Scientist: The target is "Zn-ribbon-containing, possibly RNA-binding protein and truncated derivatives", from Pseudomonadota.

Its sequence: MQRRHQAIPLQQAAQESPTFSLLMGRVRESSERLQAIRSLLPAPLRAGIQPGPIEDGAWCLLVSSNAVAAKLRQLLPTLQAHLNSKGLGVASIRIKVQNR

The starting nanobody, numbered sequentially along the chain: EVQLVESGGGLVKPGGSLRLSCAASGFTISRPGMFWFRQAPGKEREFVSAITRDGELLYADSVKGRFTISRDNAKNSLYLQMNSLRAEDTAVYYCVTLISLLDGPKFYWGQGTLVTVSS

Co-folded model of the target and the binder:
Amino acid sequence: MQRRHQAIPLQQAAQESPTFSLLMGRVRESSERLQAIRSLLPAPLRAGIQPGPIEDGAWCLLVSSNAVAAKLRQLLPTLQAHLNSKGLGVASIRIKVQNR
Amino acid sequence: EVQLVESGGGLVKPGGSLRLSCAASGFTISRPGMFWFRQAPGKEREFVSAITRDGELLYADSVKGRFTISRDNAKNSLYLQMNSLRAEDTAVYYCVTLISLLDGPKFYWGQGTLVTVSS
Repeated sequence: MQRRHQAIPLQQAAQESPTFSLLMGRVRESSERLQAIRSLLPAPLRAGIQPGPIEDGAWCLLVSSNAVAAKLRQLLPTLQAHLNSKGLGVASIRIKVQNR
Repeated sequence: EVQLVESGGGLVKPGGSLRLSCAASGFTISRPGMFWFRQAPGKEREFVSAITRDGELLYADSVKGRFTISRDNAKNSLYLQMNSLRAEDTAVYYCVTLISLLDGPKFYWGQGTLVTVSS
């Protein structure tokens, strides 16, 4: 049985909560930048990269290993130029290895 | 497959407390943002609380000071401690996550657990 509540779309809920709206804005700006650079990332690297927050103009990319981080660092100038050309520029890109 | 299963709902008197749980599977709960939403009968879903990846705790003004969100990474579970419950807290409570996929973010909702606050 599929009992799913008739719920307003998530977008409407965001508009009715200033706190949630701000959080979703941060998620959106990070996700759109990752999507913009996705084609510039070698396919083997893509699964190891997730978007993180943008804080004070620094966009954080979360990576699965030091090897991915090292390869991604070599690409940063190209990624930054591409983001700028799309109007999605950031002051810097910071890479954080997410060790669990 | 991402799944979220809420539990802990029930009937409680005004002023009472309940603790909601959300068991997550198919992903590691510490990585995405995690949320509680609720929907009162005949009303629209509303934001209740969030915990961000970085551990920032956020609350709707209507629950601030009474509700506490937390997660237990070892149990892959999210919790909502609800104290000083009021009749207006009666709702179906949903556990929600936003997971960033290669093609963009995707939202996952649990089935909900009913909380009834009544004399």

Colleague: All structures and binding effects here come from computation rather than measurement.

Scientist: Does T28W, in the binder's CDR1, raise, lower or preserve predicted binding?

Colleague: It raises it, and this mutant becomes the reference, the best design so far. Threonine has no steady target contact, while tryptophan just grazes target R100. Binder R31 also stops holding its positive charge close to R100, so reduced repulsion may contribute.

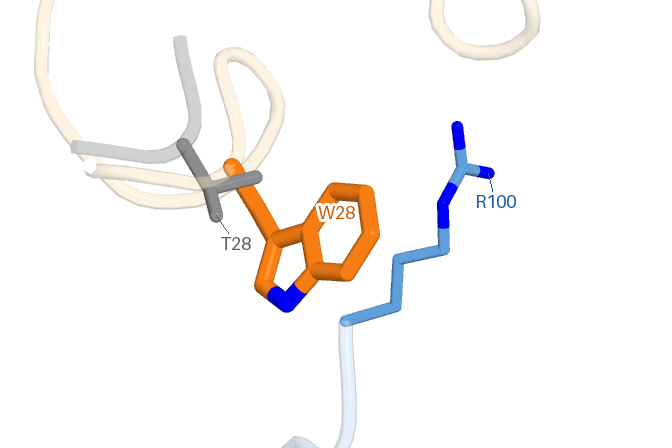
T28W beside target R100, with the old side chain gray, the new one orange and the target's residues blue. Here and below, any dashes link polar atoms that lie close in one sampled model; only those that persist from model to model count as bonds in the text.

Scientist: Can P105I, in CDR3, out-bind that reference?

Colleague: No, it ties in the predictions, so proline stays. Proline rests on target V27, and isoleucine extends that contact to target R28 and S31. Touching more surface brings no evident benefit here.

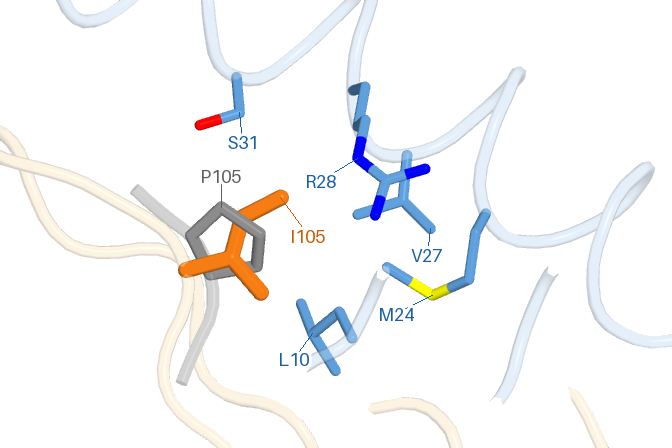
P105I with target V27, R28, S31 and nearby residues.

Scientist: If I leave D54N out of the panel, do I miss a better binder?

Colleague: No, it is predicted to bind about the same. This CDR2 aspartate sits near target E55, another negative charge. Asparagine removes that pairing and lies against target P53, while binder D103 gains a backbone hydrogen bond to target Q35. These changes look helpful but yield no clear gain, so aspartate stays.

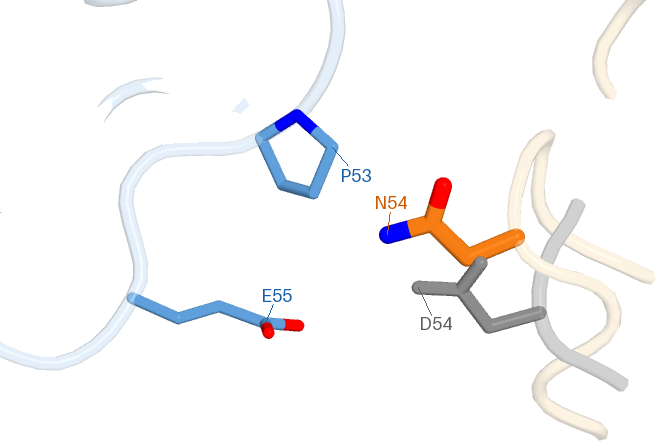
D54N with target P53 and E55.

Scientist: After F107L, in CDR3, does the binder attach better than before?

Colleague: No, it is predicted to attach far less well. Phenylalanine sits against a hydrophobic patch formed by target L10, F20 and M24. The leucine mutant cannot be placed reliably, so its contacts are unknown, but a smaller, nonaromatic side chain may cover that patch poorly.

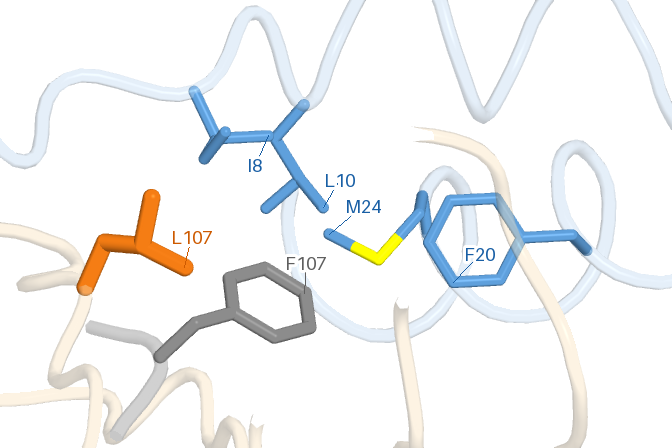
F107L with target I8, L10, F20 and M24.

Scientist: Relative to the reference, is R31T, in CDR1, a tighter or a looser binder?

Colleague: Looser, by prediction. The arginine lies against target R100, whereas threonine only brushes target Q50. A long side chain may be needed to reach the target's C-terminal tail.

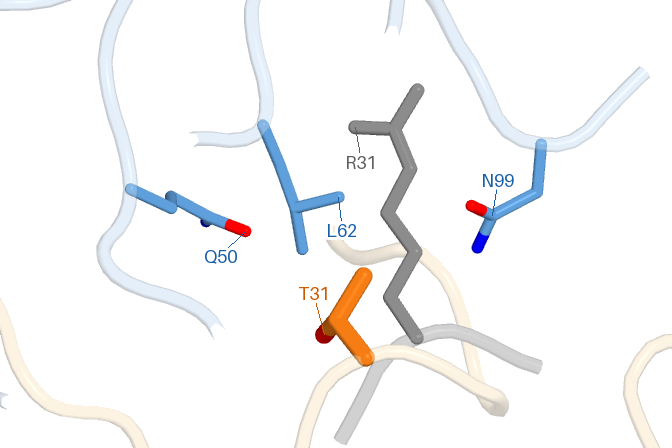
R31T with target Q50, L62 and N99, the old binder laid onto the new pose.

Scientist: What does R31N, at the same position, do to predicted binding?

Colleague: It lowers it sharply, so arginine stays. No trustworthy bound arrangement emerges to compare with arginine's contact on target R100. Asparagine is also short and uncharged, though that does not explain why it fares worse than threonine.

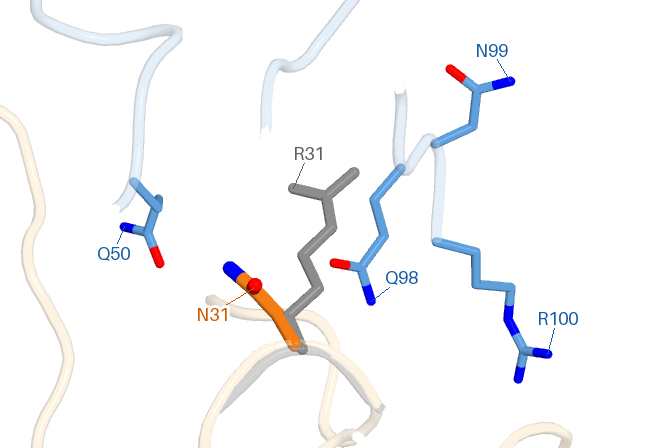
R31N with target Q50, Q98, N99 and R100, the mutant laid onto the earlier design's pose.

Scientist: Can the CDR2 mutant R53Q out-bind the reference?

Colleague: No, the prediction is a tie, and arginine is retained. Both side chains lean on target L62, and glutamine adds a hydrogen bond to the backbone of target P51. A new hydrogen bond may only repay the cost of taking its partners out of water.

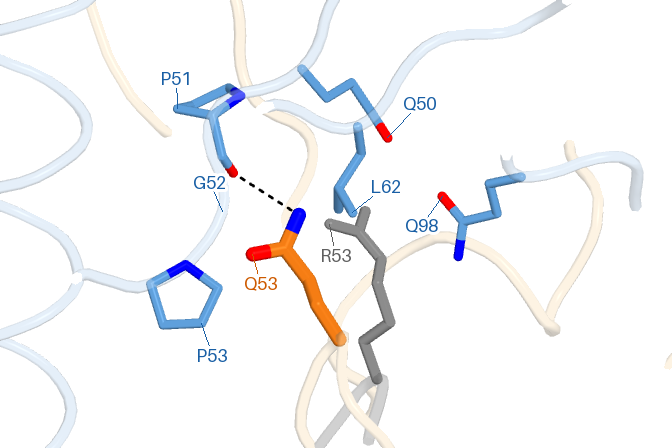
R53Q with target P51, L62 and their neighbours.

Scientist: Would skipping L102F, in CDR3, mean missing a better binder?

Colleague: Yes, keep it. It is predicted to bind better and joins T28W in the reference. Leucine contacts target L34, R38 and R46, and phenylalanine keeps those while reaching L41 and I49. The larger ring probably fills more of this site, which is lined by hydrophobic residues and arginine side chains.

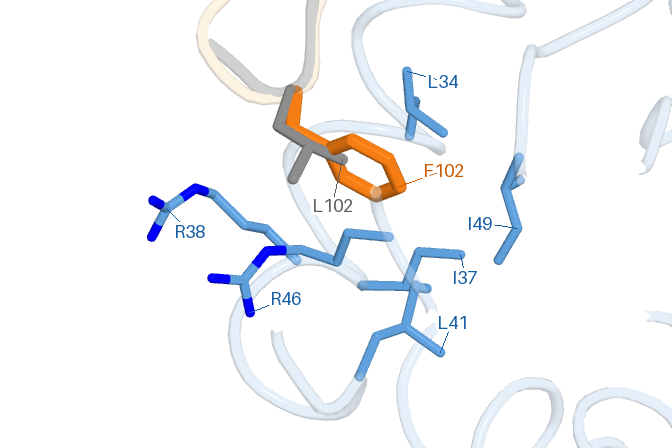
L102F with target L34, I37, R38, L41, R46 and I49.

Scientist: Does F107T make the binder attach better than this new reference?

Colleague: No, its predicted attachment is far weaker. In the reference, binder F107 meets target L10, A13, F20 and M24, and its backbone hydrogen-bonds to that of target I8. The threonine mutant has no dependable placement. A small, polar side chain seems a poor match for so oily a surface.

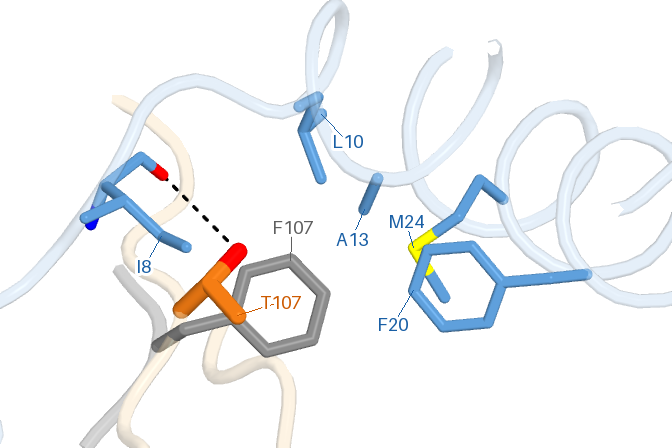
F107T with target I8, L10, A13, F20 and M24.

Scientist: Is G33T, in CDR1, tighter or looser than the reference?

Colleague: Tighter, as modelled, and the replacement is carried forward. Glycine makes no consistent contact, and threonine only skims target L23. Meanwhile, binder P105 loses target S31, binder K106 loses target A7, and the backbone bond between binder F107 and target I8 disappears. The contacts do not explain the gain, though replacing a flexible glycine might steady the loop.

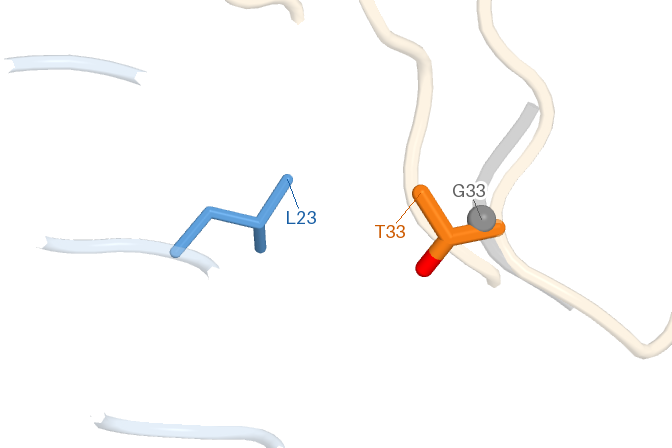
G33T with target L23.

Scientist: Does L98F, in CDR3, raise, lower or preserve binding?

Colleague: It greatly lowers predicted binding. Leucine and phenylalanine both touch M24 and V27 on a target helix, but other contacts shift. Binder R31 loses its hydrogen bond to the target N99 backbone, and binder P105 leaves V27. Binder F37 gains target A13, and binder D103 forms a salt bridge with target R38. The ring may be too bulky to fit without disturbing the surrounding interface.

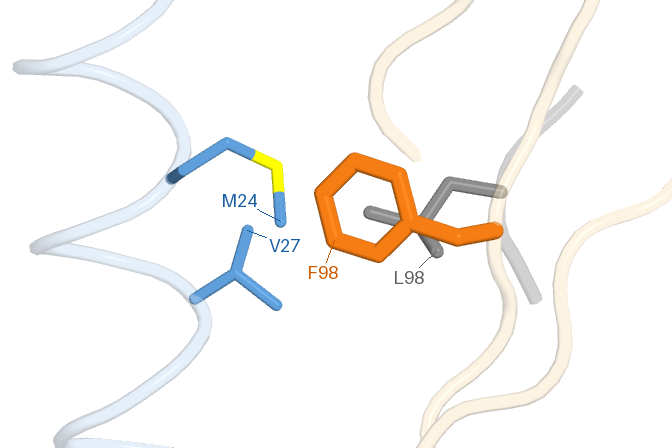
L98F with target M24 and V27.

Scientist: Can F107I out-bind the reference?

Colleague: No, it is predicted to fall far short. Phenylalanine spans target L10 and M24, while isoleucine keeps only L10. Binder R31 also moves from target R100 to Q50, and binder P105 loses target V27. As with leucine, being hydrophobic is apparently not enough at this position.

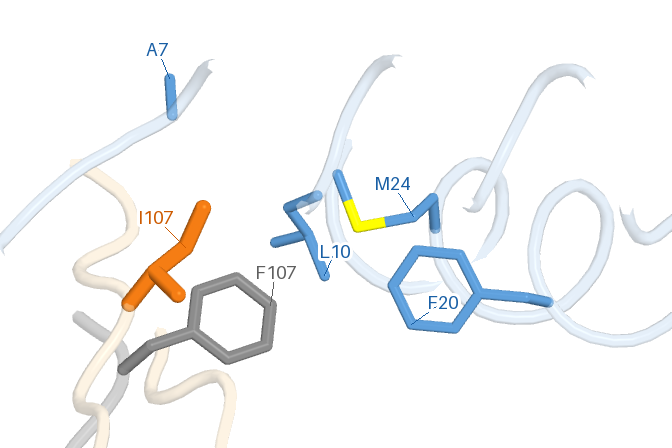
F107I with target A7, L10, F20 and M24.

Scientist: If I pass over Y59F, in CDR2, do I miss a better binder?

Colleague: No, expected binding is about the same, so tyrosine stays. Either ring makes only glancing contact with target T19, which suggests the hydroxyl contributes little. Binder R31 loses its hydrogen bond to the target N99 backbone without an evident penalty.

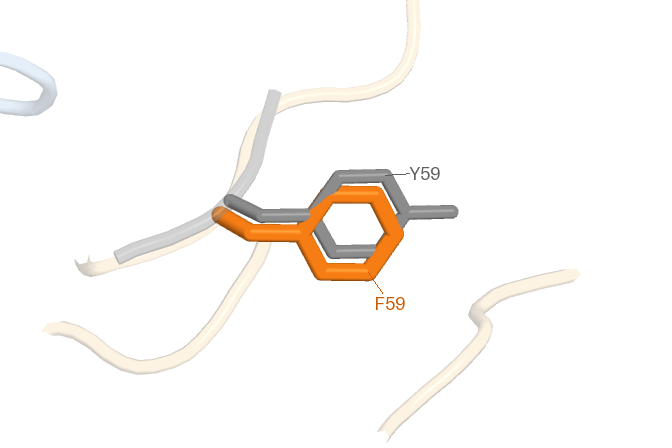
Y59F, with no target residue close enough to be drawn.

Scientist: With L58T, next door in CDR2, does the binder attach better?

Colleague: No, it attaches less well in the model. Leucine covers target T19 and L23, but the shorter threonine reaches only T19, and binder F37 loses target L10. Binder P105 gains target S31, and binder F107 gains target F20 and a backbone bond to I8. Those additions apparently cannot make up for the lost hydrophobic contacts.

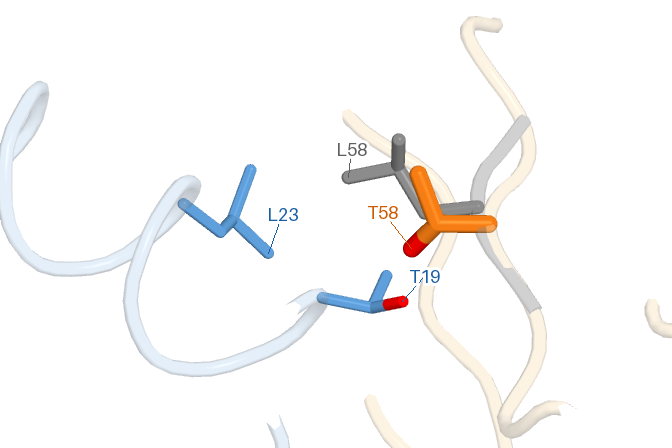
L58T with target T19 and L23.

Scientist: Is the CDR3 mutant Y108S a tighter or a looser binder than the reference?

Colleague: Neither. Its predicted affinity roughly matches, and the reference stands. Tyrosine rests against target H5, while serine has no lasting contact. That touch on the target's N-terminal loop seems dispensable.

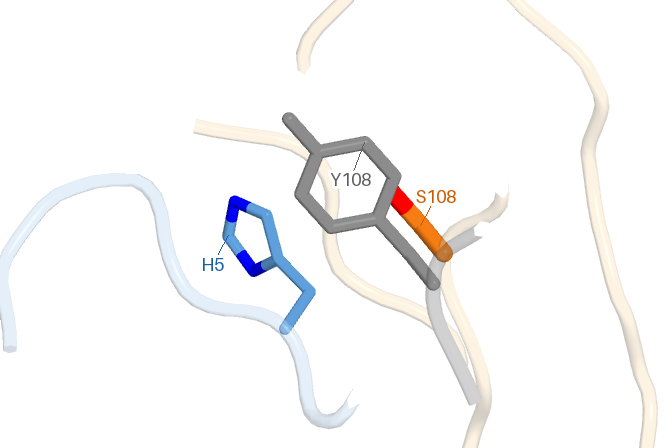
Y108S with target H5.

Scientist: How does L98Y affect predicted binding?

Colleague: It lowers it by a wide margin. Tyrosine keeps leucine's contact with target V27 but loses M24. Binder R53 loses its hydrogen bond to target Q98, while binder R31 gains one to that residue's backbone and binder P105 picks up target S31. Both aromatic replacements fare badly, suggesting a space better shaped for leucine.

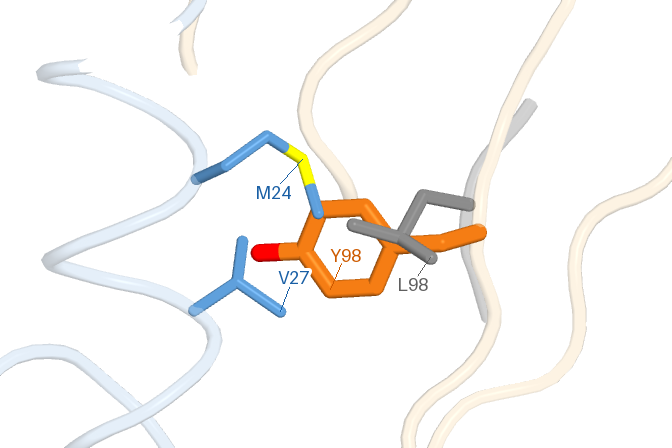
L98Y with target M24 and V27.

Scientist: Can F107H bind more tightly than the reference?

Colleague: No, it falls short in the predictions. Histidine holds target L10 but loses M24, while binder P105 leaves target V27 and binder F37 gains target A13. The setback is milder than with leucine, isoleucine or threonine, perhaps because a flat ring partly stands in for phenylalanine despite being smaller and more polar.

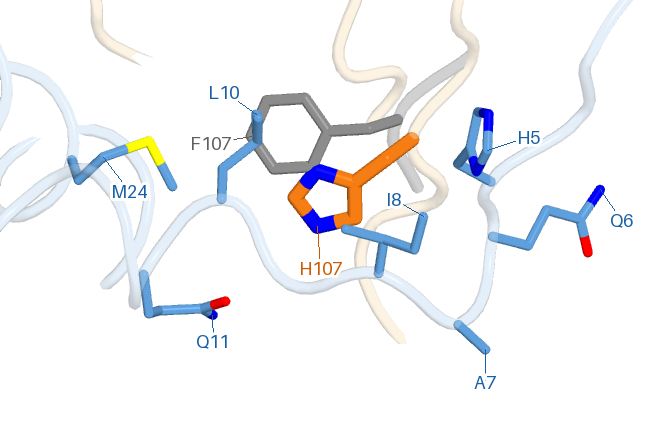
F107H with target I8, L10, M24 and nearby residues.

Scientist: Would omitting Y59T cost me a better binder?

Colleague: No, its computed binding is about the same, so it is not adopted. Threonine, like tyrosine, hardly reaches target T19. Binder L58 loses target L23 here without a clear cost, a caution against blaming the L58T result on that contact alone.

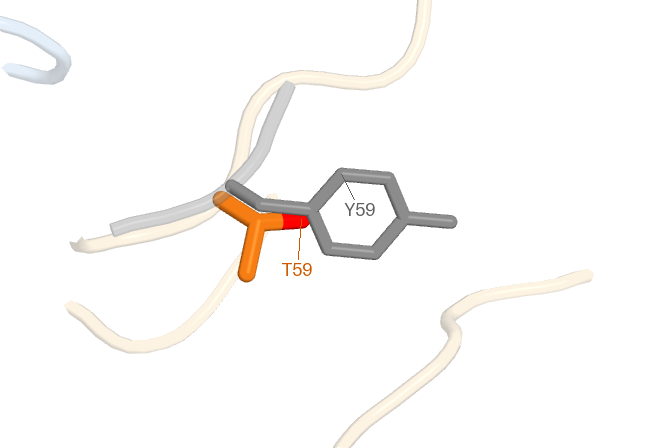
Y59T, with no target residue near enough to be shown.

Scientist: Relative to the reference, is W28Y tighter or looser?

Colleague: Neither. Predicted affinity is about level, so tryptophan stays. In the current reference it lies against target R100, and tyrosine does likewise. Aromatic faces often pair well with arginine, and either ring appears to serve.

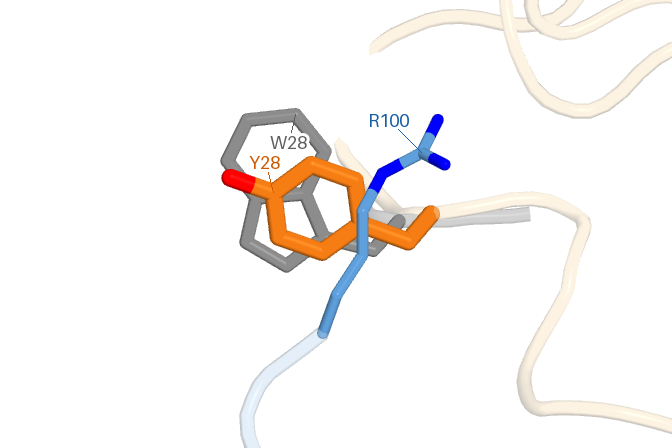
W28Y with target R100.

Scientist: Which design ranks best overall?

Colleague: The one carrying T28W, G33T and L102F. It is predicted to bind far better than the starting nanobody, with moderate confidence in the modelled interface.

Its sequence: EVQLVESGGGLVKPGGSLRLSCAASGFWISRPTMFWFRQAPGKEREFVSAITRDGELLYADSVKGRFTISRDNAKNSLYLQMNSLRAEDTAVYYCVTLISLFDGPKFYWGQGTLVTVSS

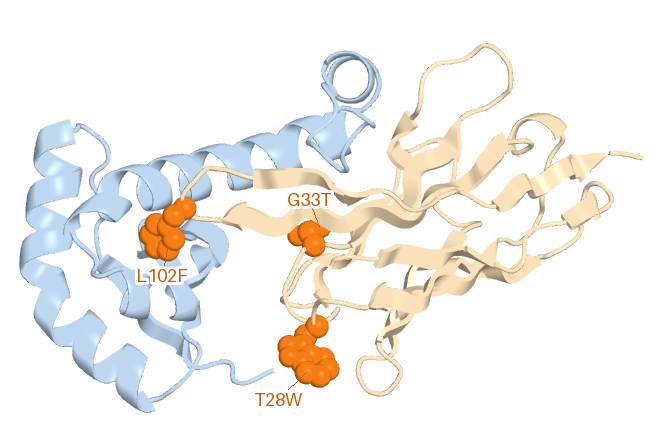
The whole final complex, with the target pale blue, the binder pale orange and the side chains that differ from the start as orange spheres.

Scientist: What does this target want from a binder?

Colleague: The predictions favor well-fitted hydrophobic side chains in CDR3. That means phenylalanine at binder position 107 against target L10 and M24, leucine at 98 against target M24 and V27, and phenylalanine at 102 reaching target L41 and I49. In CDR2, they prefer leucine to threonine at 58, beside target T19 and L23. In CDR1, they favor an aromatic ring at 28 and arginine at 31, both against target R100, and threonine over glycine at 33.

Binder F35, F37, F47 and W109 add contacts around target L10 and F20, and binder E56 forms a salt bridge with target R26, although no replacement tests their importance. Binder positions 53, 54, 59, 105 and 108 tolerate the replacements tried without improving. The changes to avoid, by these predictions, are aromatic rings at 98, short polar side chains at 31 or 58, and giving up phenylalanine at 107, especially for a side chain with no ring.